The target is the FAD assembly factor SdhE from a Gammaproteobacteria bacterium, a small protein that helps attach the flavin cofactor to succinate dehydrogenase. The site is mostly helical and rich in leucines, with some polar and charged residues among them.

Target sequence: MKNLNKQRMFWQSRRGMLELDLLLVPFVQEVFDDLTTDDQVLYQDLLDHEDQDIYAILMGSSHSEYEKYSAITSKILGHSKAQHLNTVLNTKK

The starting design is a helical minibinder of 91 residues: SDFRFEIFAIILLYIMTEYVELGPDSREEKKILFHKQVKRFSPNASDDEIEELADEAIDRFERVVKSGLNEEAVLEAIEKIMEKLEKLVEQ

Backbone model:
Amino acid sequence: MKNLNKQRMFWQSRRGMLELDLLLVPFVQEVFDDLTTDDQVLYQDLLDHEDQDIYAILMGSSHSEYEKYSAITSKILGHSKAQHLNTVLNTKK
Amino acid sequence: SDFRFEIFAIILLYIMTEYVELGPDSREEKKILFHKQVKRFSPNASDDEIEELADEAIDRFERVVKSGLNEEAVLEAIEKIMEKLEKLVEQ
């Protein structure tokens, strides 16, 4: 069911590392369901890595094995930067 | 230069605006979090340089908040702090 998959994806996105949580949690909550199936699978594959590898991938690691993530990492960074900015502009007084 | 600074800009925004909404005397908490995150980003950075940058960041964001948060002011504050972080990292 979609709700169970969302719950599983949310738990897998919450890593307990501040850098990752700030990037992955807004993305999974707000964007994941609207991704193509291929991009959803790619995101799930990204989350199967260890925290330090996910961080390196998001940081733009040049390892050829990580090149496949470049489109999804761009979406994650773009959305989460915009979300945090919007949160600030909308919640300050 | 790449995603490293983009990620830190998000962290900076969180520390300076989102995290500290819970308390009026949050300066020490901001400095502790900022220091931790800069050390993660640049392990060899001096504690004195980090403290100076943290104080500048807090002062800049306090001024932006008091002036009635607008996108241009927020982005300018981020840009100024990231410029100094970049120089500190290049050492």

Nothing here rests on measurement; all structures and effects on binding are predicted. Each mutant is built from and compared with the parent sequence, meaning the best design up to that point.

Against the parent sequence, the Tyr14Phe mutant loses on predicted affinity. Tyr14, in the binder's first helix, rests against target Leu18 and Leu22. Phenylalanine keeps the ring and drops only the hydroxyl, yet the mutant cannot be placed reliably on the target. This suggests a role for the hydroxyl, although no hydrogen-bond partner is evident.

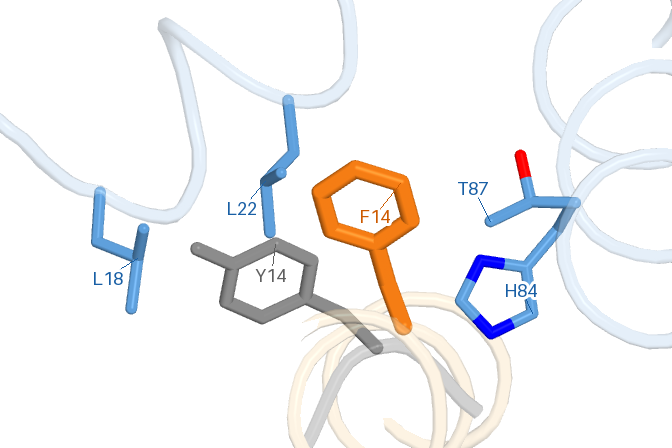
Tyr14Phe is shown with the old side chain in gray, the new one in orange, and target Leu18, Leu22, His84 and Thr87 in blue. Dashes in these pictures mark polar contacts in a single prediction; the text follows the consensus of the predictions, so the two can differ.

Glu18Met yields a binder expected to grip the target less firmly than the parent sequence. Glu18, further along the first helix, lies against target His84 and forms a hydrogen bond with it. Methionine offers similar reach without the carboxylate, and the mutant's binding position is uncertain.

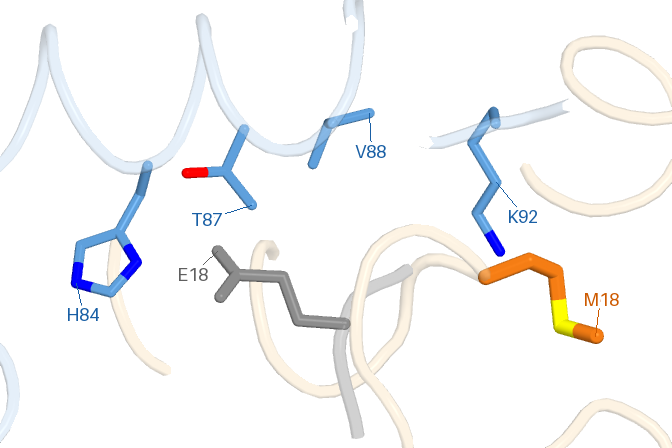
Glu18Met is laid onto the parent's pose beside target His84, Thr87, Val88 and Lys92.

For Glu18Tyr, the affinity prediction is a decline from the parent sequence. Tyrosine can form hydrogen bonds, but no dependable model emerges to show it engaging target His84. Both replacements remove a negative charge, which may contribute to their losses, and Glu18 stays.

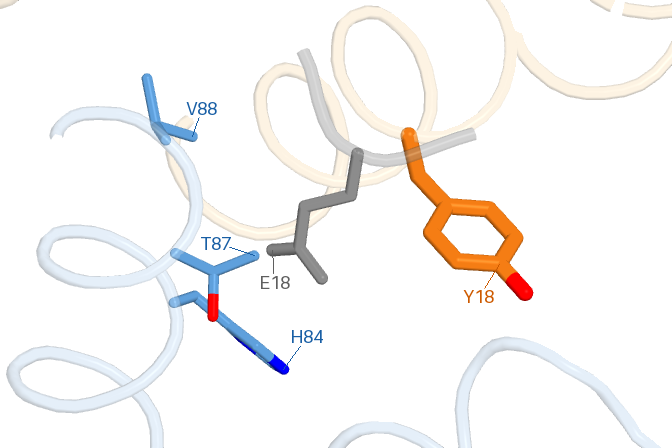
Glu18Tyr is shown with target His84, Thr87 and Val88.

The Tyr14Val mutant loses to the parent sequence on computed affinity. Its placement is unresolved, but valine is probably too short to cover target Leu18 and Leu22 as the ring does. Taken with the phenylalanine result, this implies that hydrophobicity alone is insufficient here.

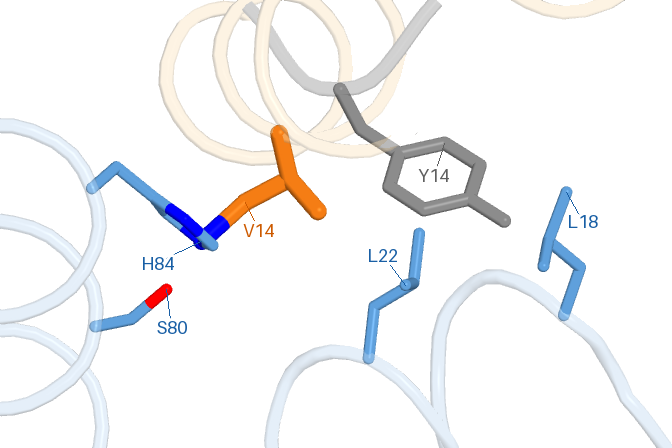
Tyr14Val is shown with target Leu18, Leu22, Ser80 and His84.

Phe3His gives a binder predicted to hold the target more firmly than the parent sequence. In the loop before the first helix, Phe3 contacts target Met59, Gly60 and Leu77. His3 exchanges Gly60 for Leu58 and adds a backbone-to-backbone hydrogen bond with Met59, perhaps because the smaller ring lets the chains approach. Nearby, binder Glu6 gains contact with target Leu77 and loses its salt bridge to target Lys81. The swap is carried forward.

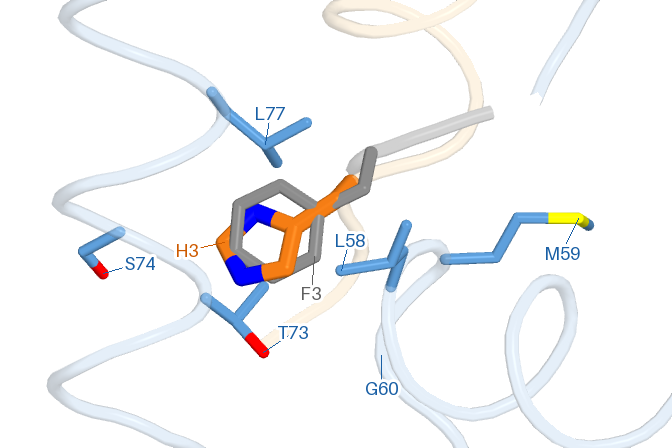
Phe3His is shown with target residues including Leu58, Met59, Gly60 and Leu77.

The predicted affinity of Ile7Thr+Glu18Asp falls far below that of the parent sequence. In the parent, Ile7 sits among target Leu23, Tyr55, Leu58, Met59 and Leu77, while Glu18 meets target His84, Thr87 and Val88. The mutant has no well-defined bound arrangement. A small polar threonine plausibly suits that hydrophobic patch poorly, and aspartate has less reach than glutamate, but their effects cannot be separated.

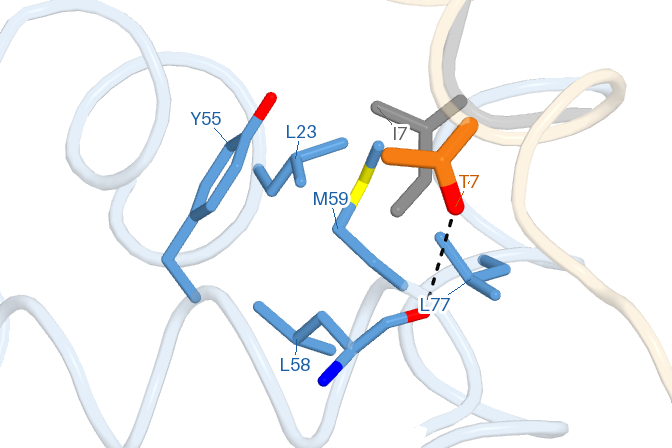
Ile7Thr is shown with target Leu23, Tyr55, Leu58, Met59 and Leu77.

Against the parent sequence, Ala45Leu+Asn70Thr wins on modelled affinity by a wide margin. Both positions lie in binder loops. Before and after, residue 45 makes no lasting target contact and residue 70 only grazes target Leu89, so their own contacts do not explain the gain. Elsewhere, binder Glu6 regains its salt bridge to target Lys81, and binder Met16 and Val20 reach target Val88 and Thr91, respectively.

Binder Ile11 and Thr17 meanwhile release target Glu19 and Val88, and the Glu18 hydrogen bond to target His84 disappears, so that bond seems dispensable. The loops may alter how the helices are seated, though neither swap can be credited alone. Both enter the parent sequence.

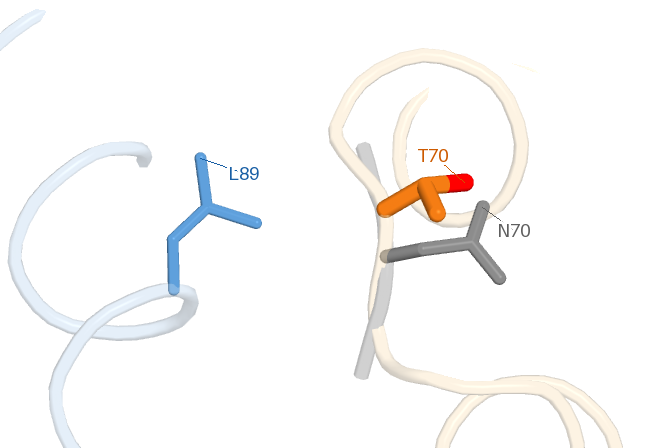
Asn70Thr is shown with target Leu89.

Phe41Asn yields a binder expected to grip about as firmly as the parent sequence. Phe41, in the second helix, only brushes target Glu19 and Tyr55, and asparagine makes no persistent contact. The ring appears to add little, and the swap is not adopted.

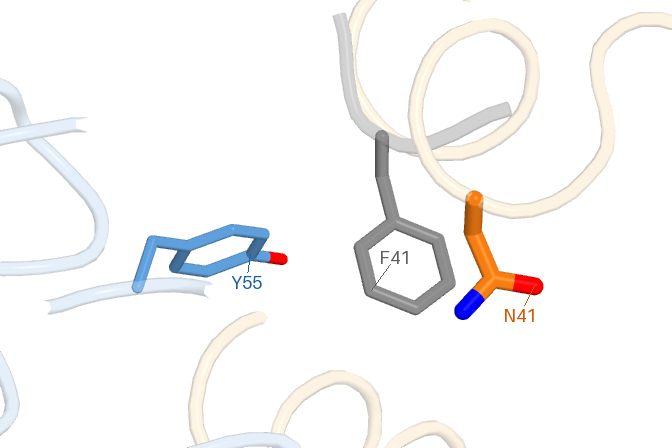
Phe41Asn is shown with target Tyr55.

For Arg4Asn, computed affinity declines steeply from the parent sequence. Both residues touch target Met59 from the start of the first helix, but in the mutant binder Glu6 loses contact with target Leu77. The long arginine may cover the methionine better, although these modest contact changes do not fully explain so large a loss.

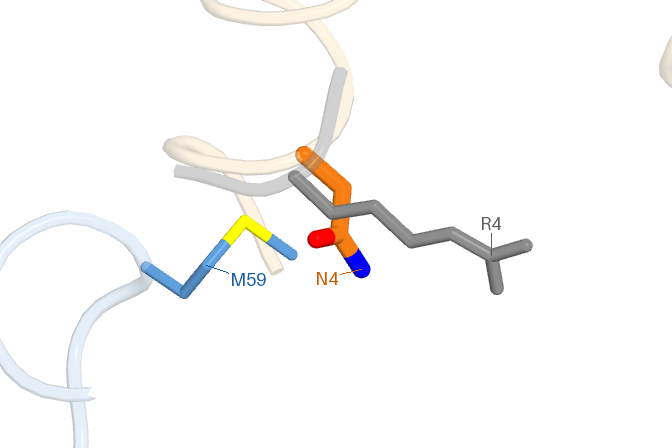
Arg4Asn is shown with target Met59.

The Leu75Ile mutant roughly ties with the parent sequence on predicted affinity. Leu75, in the fourth helix, leans on target Leu85, which isoleucine scarcely reaches. Other binder residues also cover Leu85, which may cushion the change. Leu75 is retained.

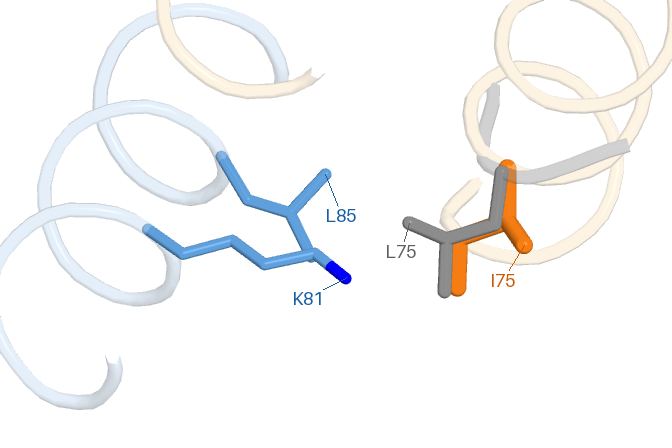
Leu75Ile is shown with target Lys81 and Leu85.

Val74Tyr produces a binder modelled to grip far less firmly than the parent sequence. Val74, also in the fourth helix, fits against target Leu85, whereas the mutant has no trustworthy bound position. A likely cause is that the large ring cannot fit the space a compact valine occupies.

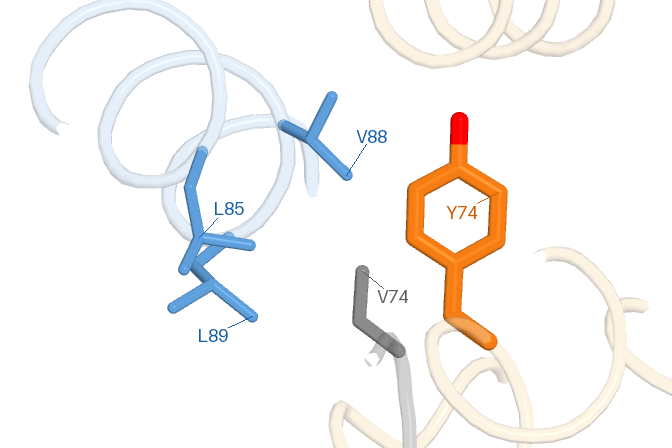
Val74Tyr is shown with target Leu85, Val88 and Leu89.

With Arg40His, predicted affinity shows no clear departure from the parent sequence. Arg40, in the second helix, forms a salt bridge with target Glu19, and histidine replaces it with a hydrogen bond. Either polar partner seems to satisfy this carboxylate, and the parent keeps arginine.

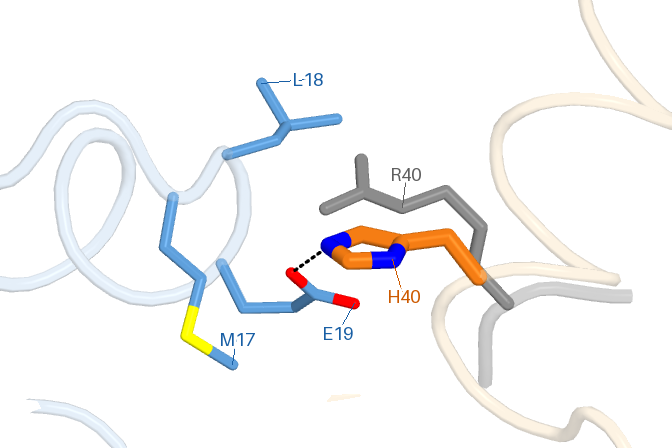
Arg40His is shown with target Met17, Leu18 and Glu19.

Against the parent sequence, Asp48Lys is about level on computed affinity. Neither residue makes sustained contact with the target from this third-helix position, which probably explains why a charge reversal is tolerated. The swap is not carried forward.

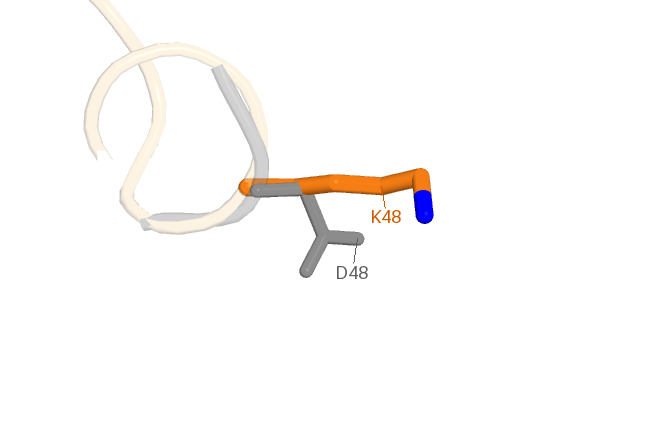
Asp48Lys is shown with no target residue close enough to draw.

Glu71Asp gives a binder expected to hold the target about as firmly as the parent sequence. Both acids contact target Leu85 from the fourth helix, so the extra length of glutamate appears unnecessary for that contact. Glu71 remains.

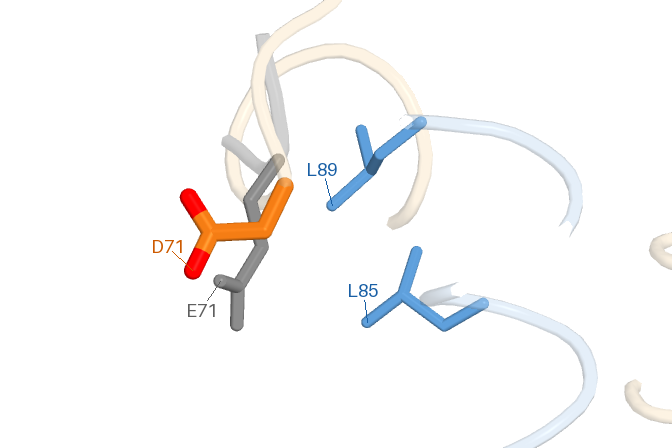
Glu71Asp is shown with target Leu85 and Leu89.

For Ile10Leu, the prediction is a large drop in affinity from the parent sequence. Either isomer in this first-helix position touches target Leu23, Ser80, Lys81 and His84. However, binder Glu6 loses both its contact with target Leu77 and its salt bridge to Lys81, and binder Ile7 parts from target Tyr55. Moving the side chain's branch point may shift the helix enough to loosen these neighbors.

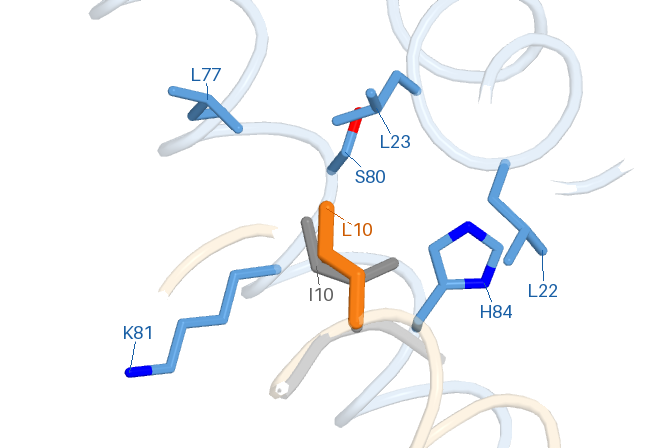
Ile10Leu is shown with target Leu22, Leu23, Leu77, Ser80, Lys81 and His84.

The Met16Phe mutant beats the parent sequence on predicted affinity. Both side chains meet target Val88 from the first helix, and the ring plausibly offers it a broader, more rigid hydrophobic face. Binder Thr17 regains Val88, binder Gln37 forms a hydrogen bond with target Glu19, and binder Glu71 reaches target Leu89. The Glu6 salt bridge to target Lys81 and the Leu13 contact with target Val88 are lost. Phe16 joins the parent sequence.

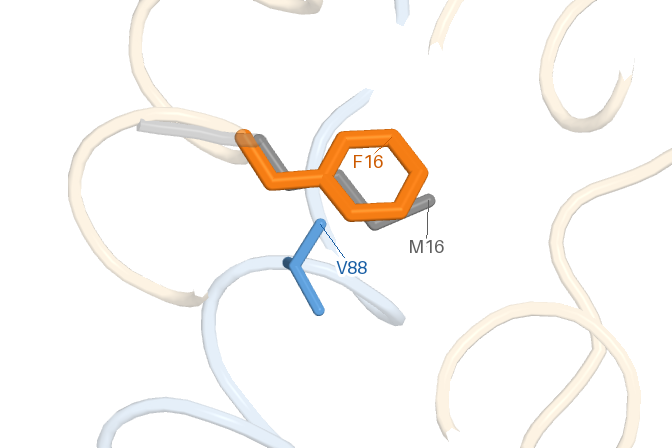
Met16Phe is shown with target Val88.

Leu22Ala yields a binder computed to grip about as firmly as the parent sequence. Binder residue 22, late in the first helix, has no stable target contact in either form. The Gln37 hydrogen bond to target Glu19 and the Glu71 contact with target Leu89 vanish, suggesting that neither is essential. The swap is not kept.

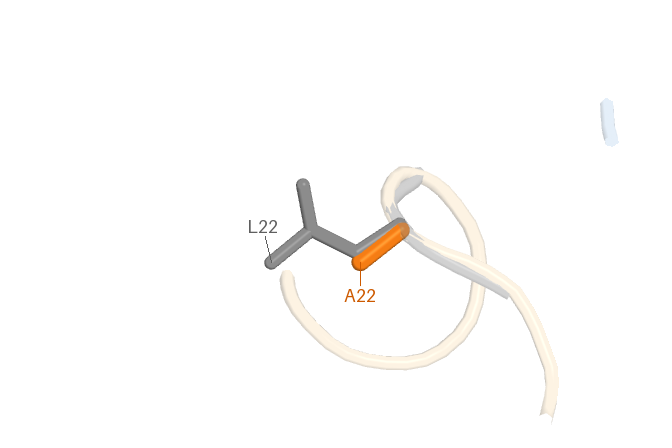
Binder Leu22Ala is shown with no target residue near enough to draw.

The best design overall is Phe3His+Met16Phe+Ala45Leu+Asn70Thr, which has a confidently modelled interface and is predicted to bind far better than the start.

Final sequence: SDHRFEIFAIILLYIFTEYVELGPDSREEKKILFHKQVKRFSPNLSDDEIEELADEAIDRFERVVKSGLTEEAVLEAIEKIMEKLEKLVEQ

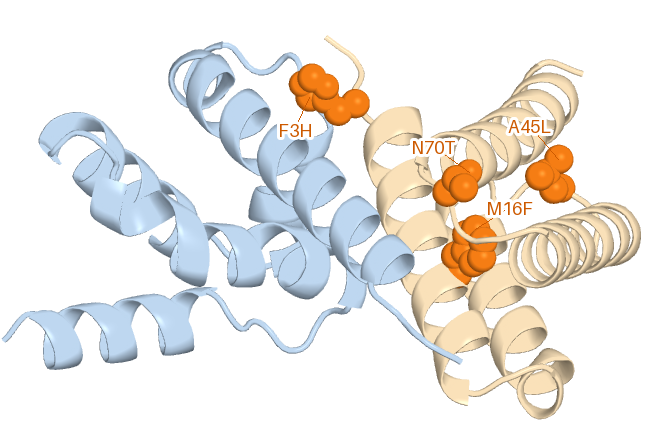
The final complex is shown with the target in pale blue, the binder in pale orange, and the side chains that differ from the start as orange spheres.

The predictions favor a binder whose first helix fits closely along the target's hydrophobic surface. At one end, they prefer histidine at position 3, with its backbone bonded to target Met59, and a long arginine at position 4. Ile7 and Ile10 occupy the patch around target Leu23, and a full tyrosine at position 14 covers target Leu18 and Leu22. Further on, an aromatic Phe16 suits target Val88, while the fourth helix presents a compact Val74 to target Leu85. Target Glu19 accepts either arginine or histidine at binder position 40. The loop residues Leu45 and Thr70 are favored as a pair, and glutamate fares best among the residues tried at position 18, although it makes no steady contact in the final complex.

The changes to avoid are a bulky ring at binder position 74, leucine at 10, a short asparagine at 4, phenylalanine or valine at 14, methionine or tyrosine at 18, and Ile7Thr combined with Glu18Asp. The swaps tried at binder positions 22, 41, 48, 71 and 75 leave predicted affinity largely unchanged.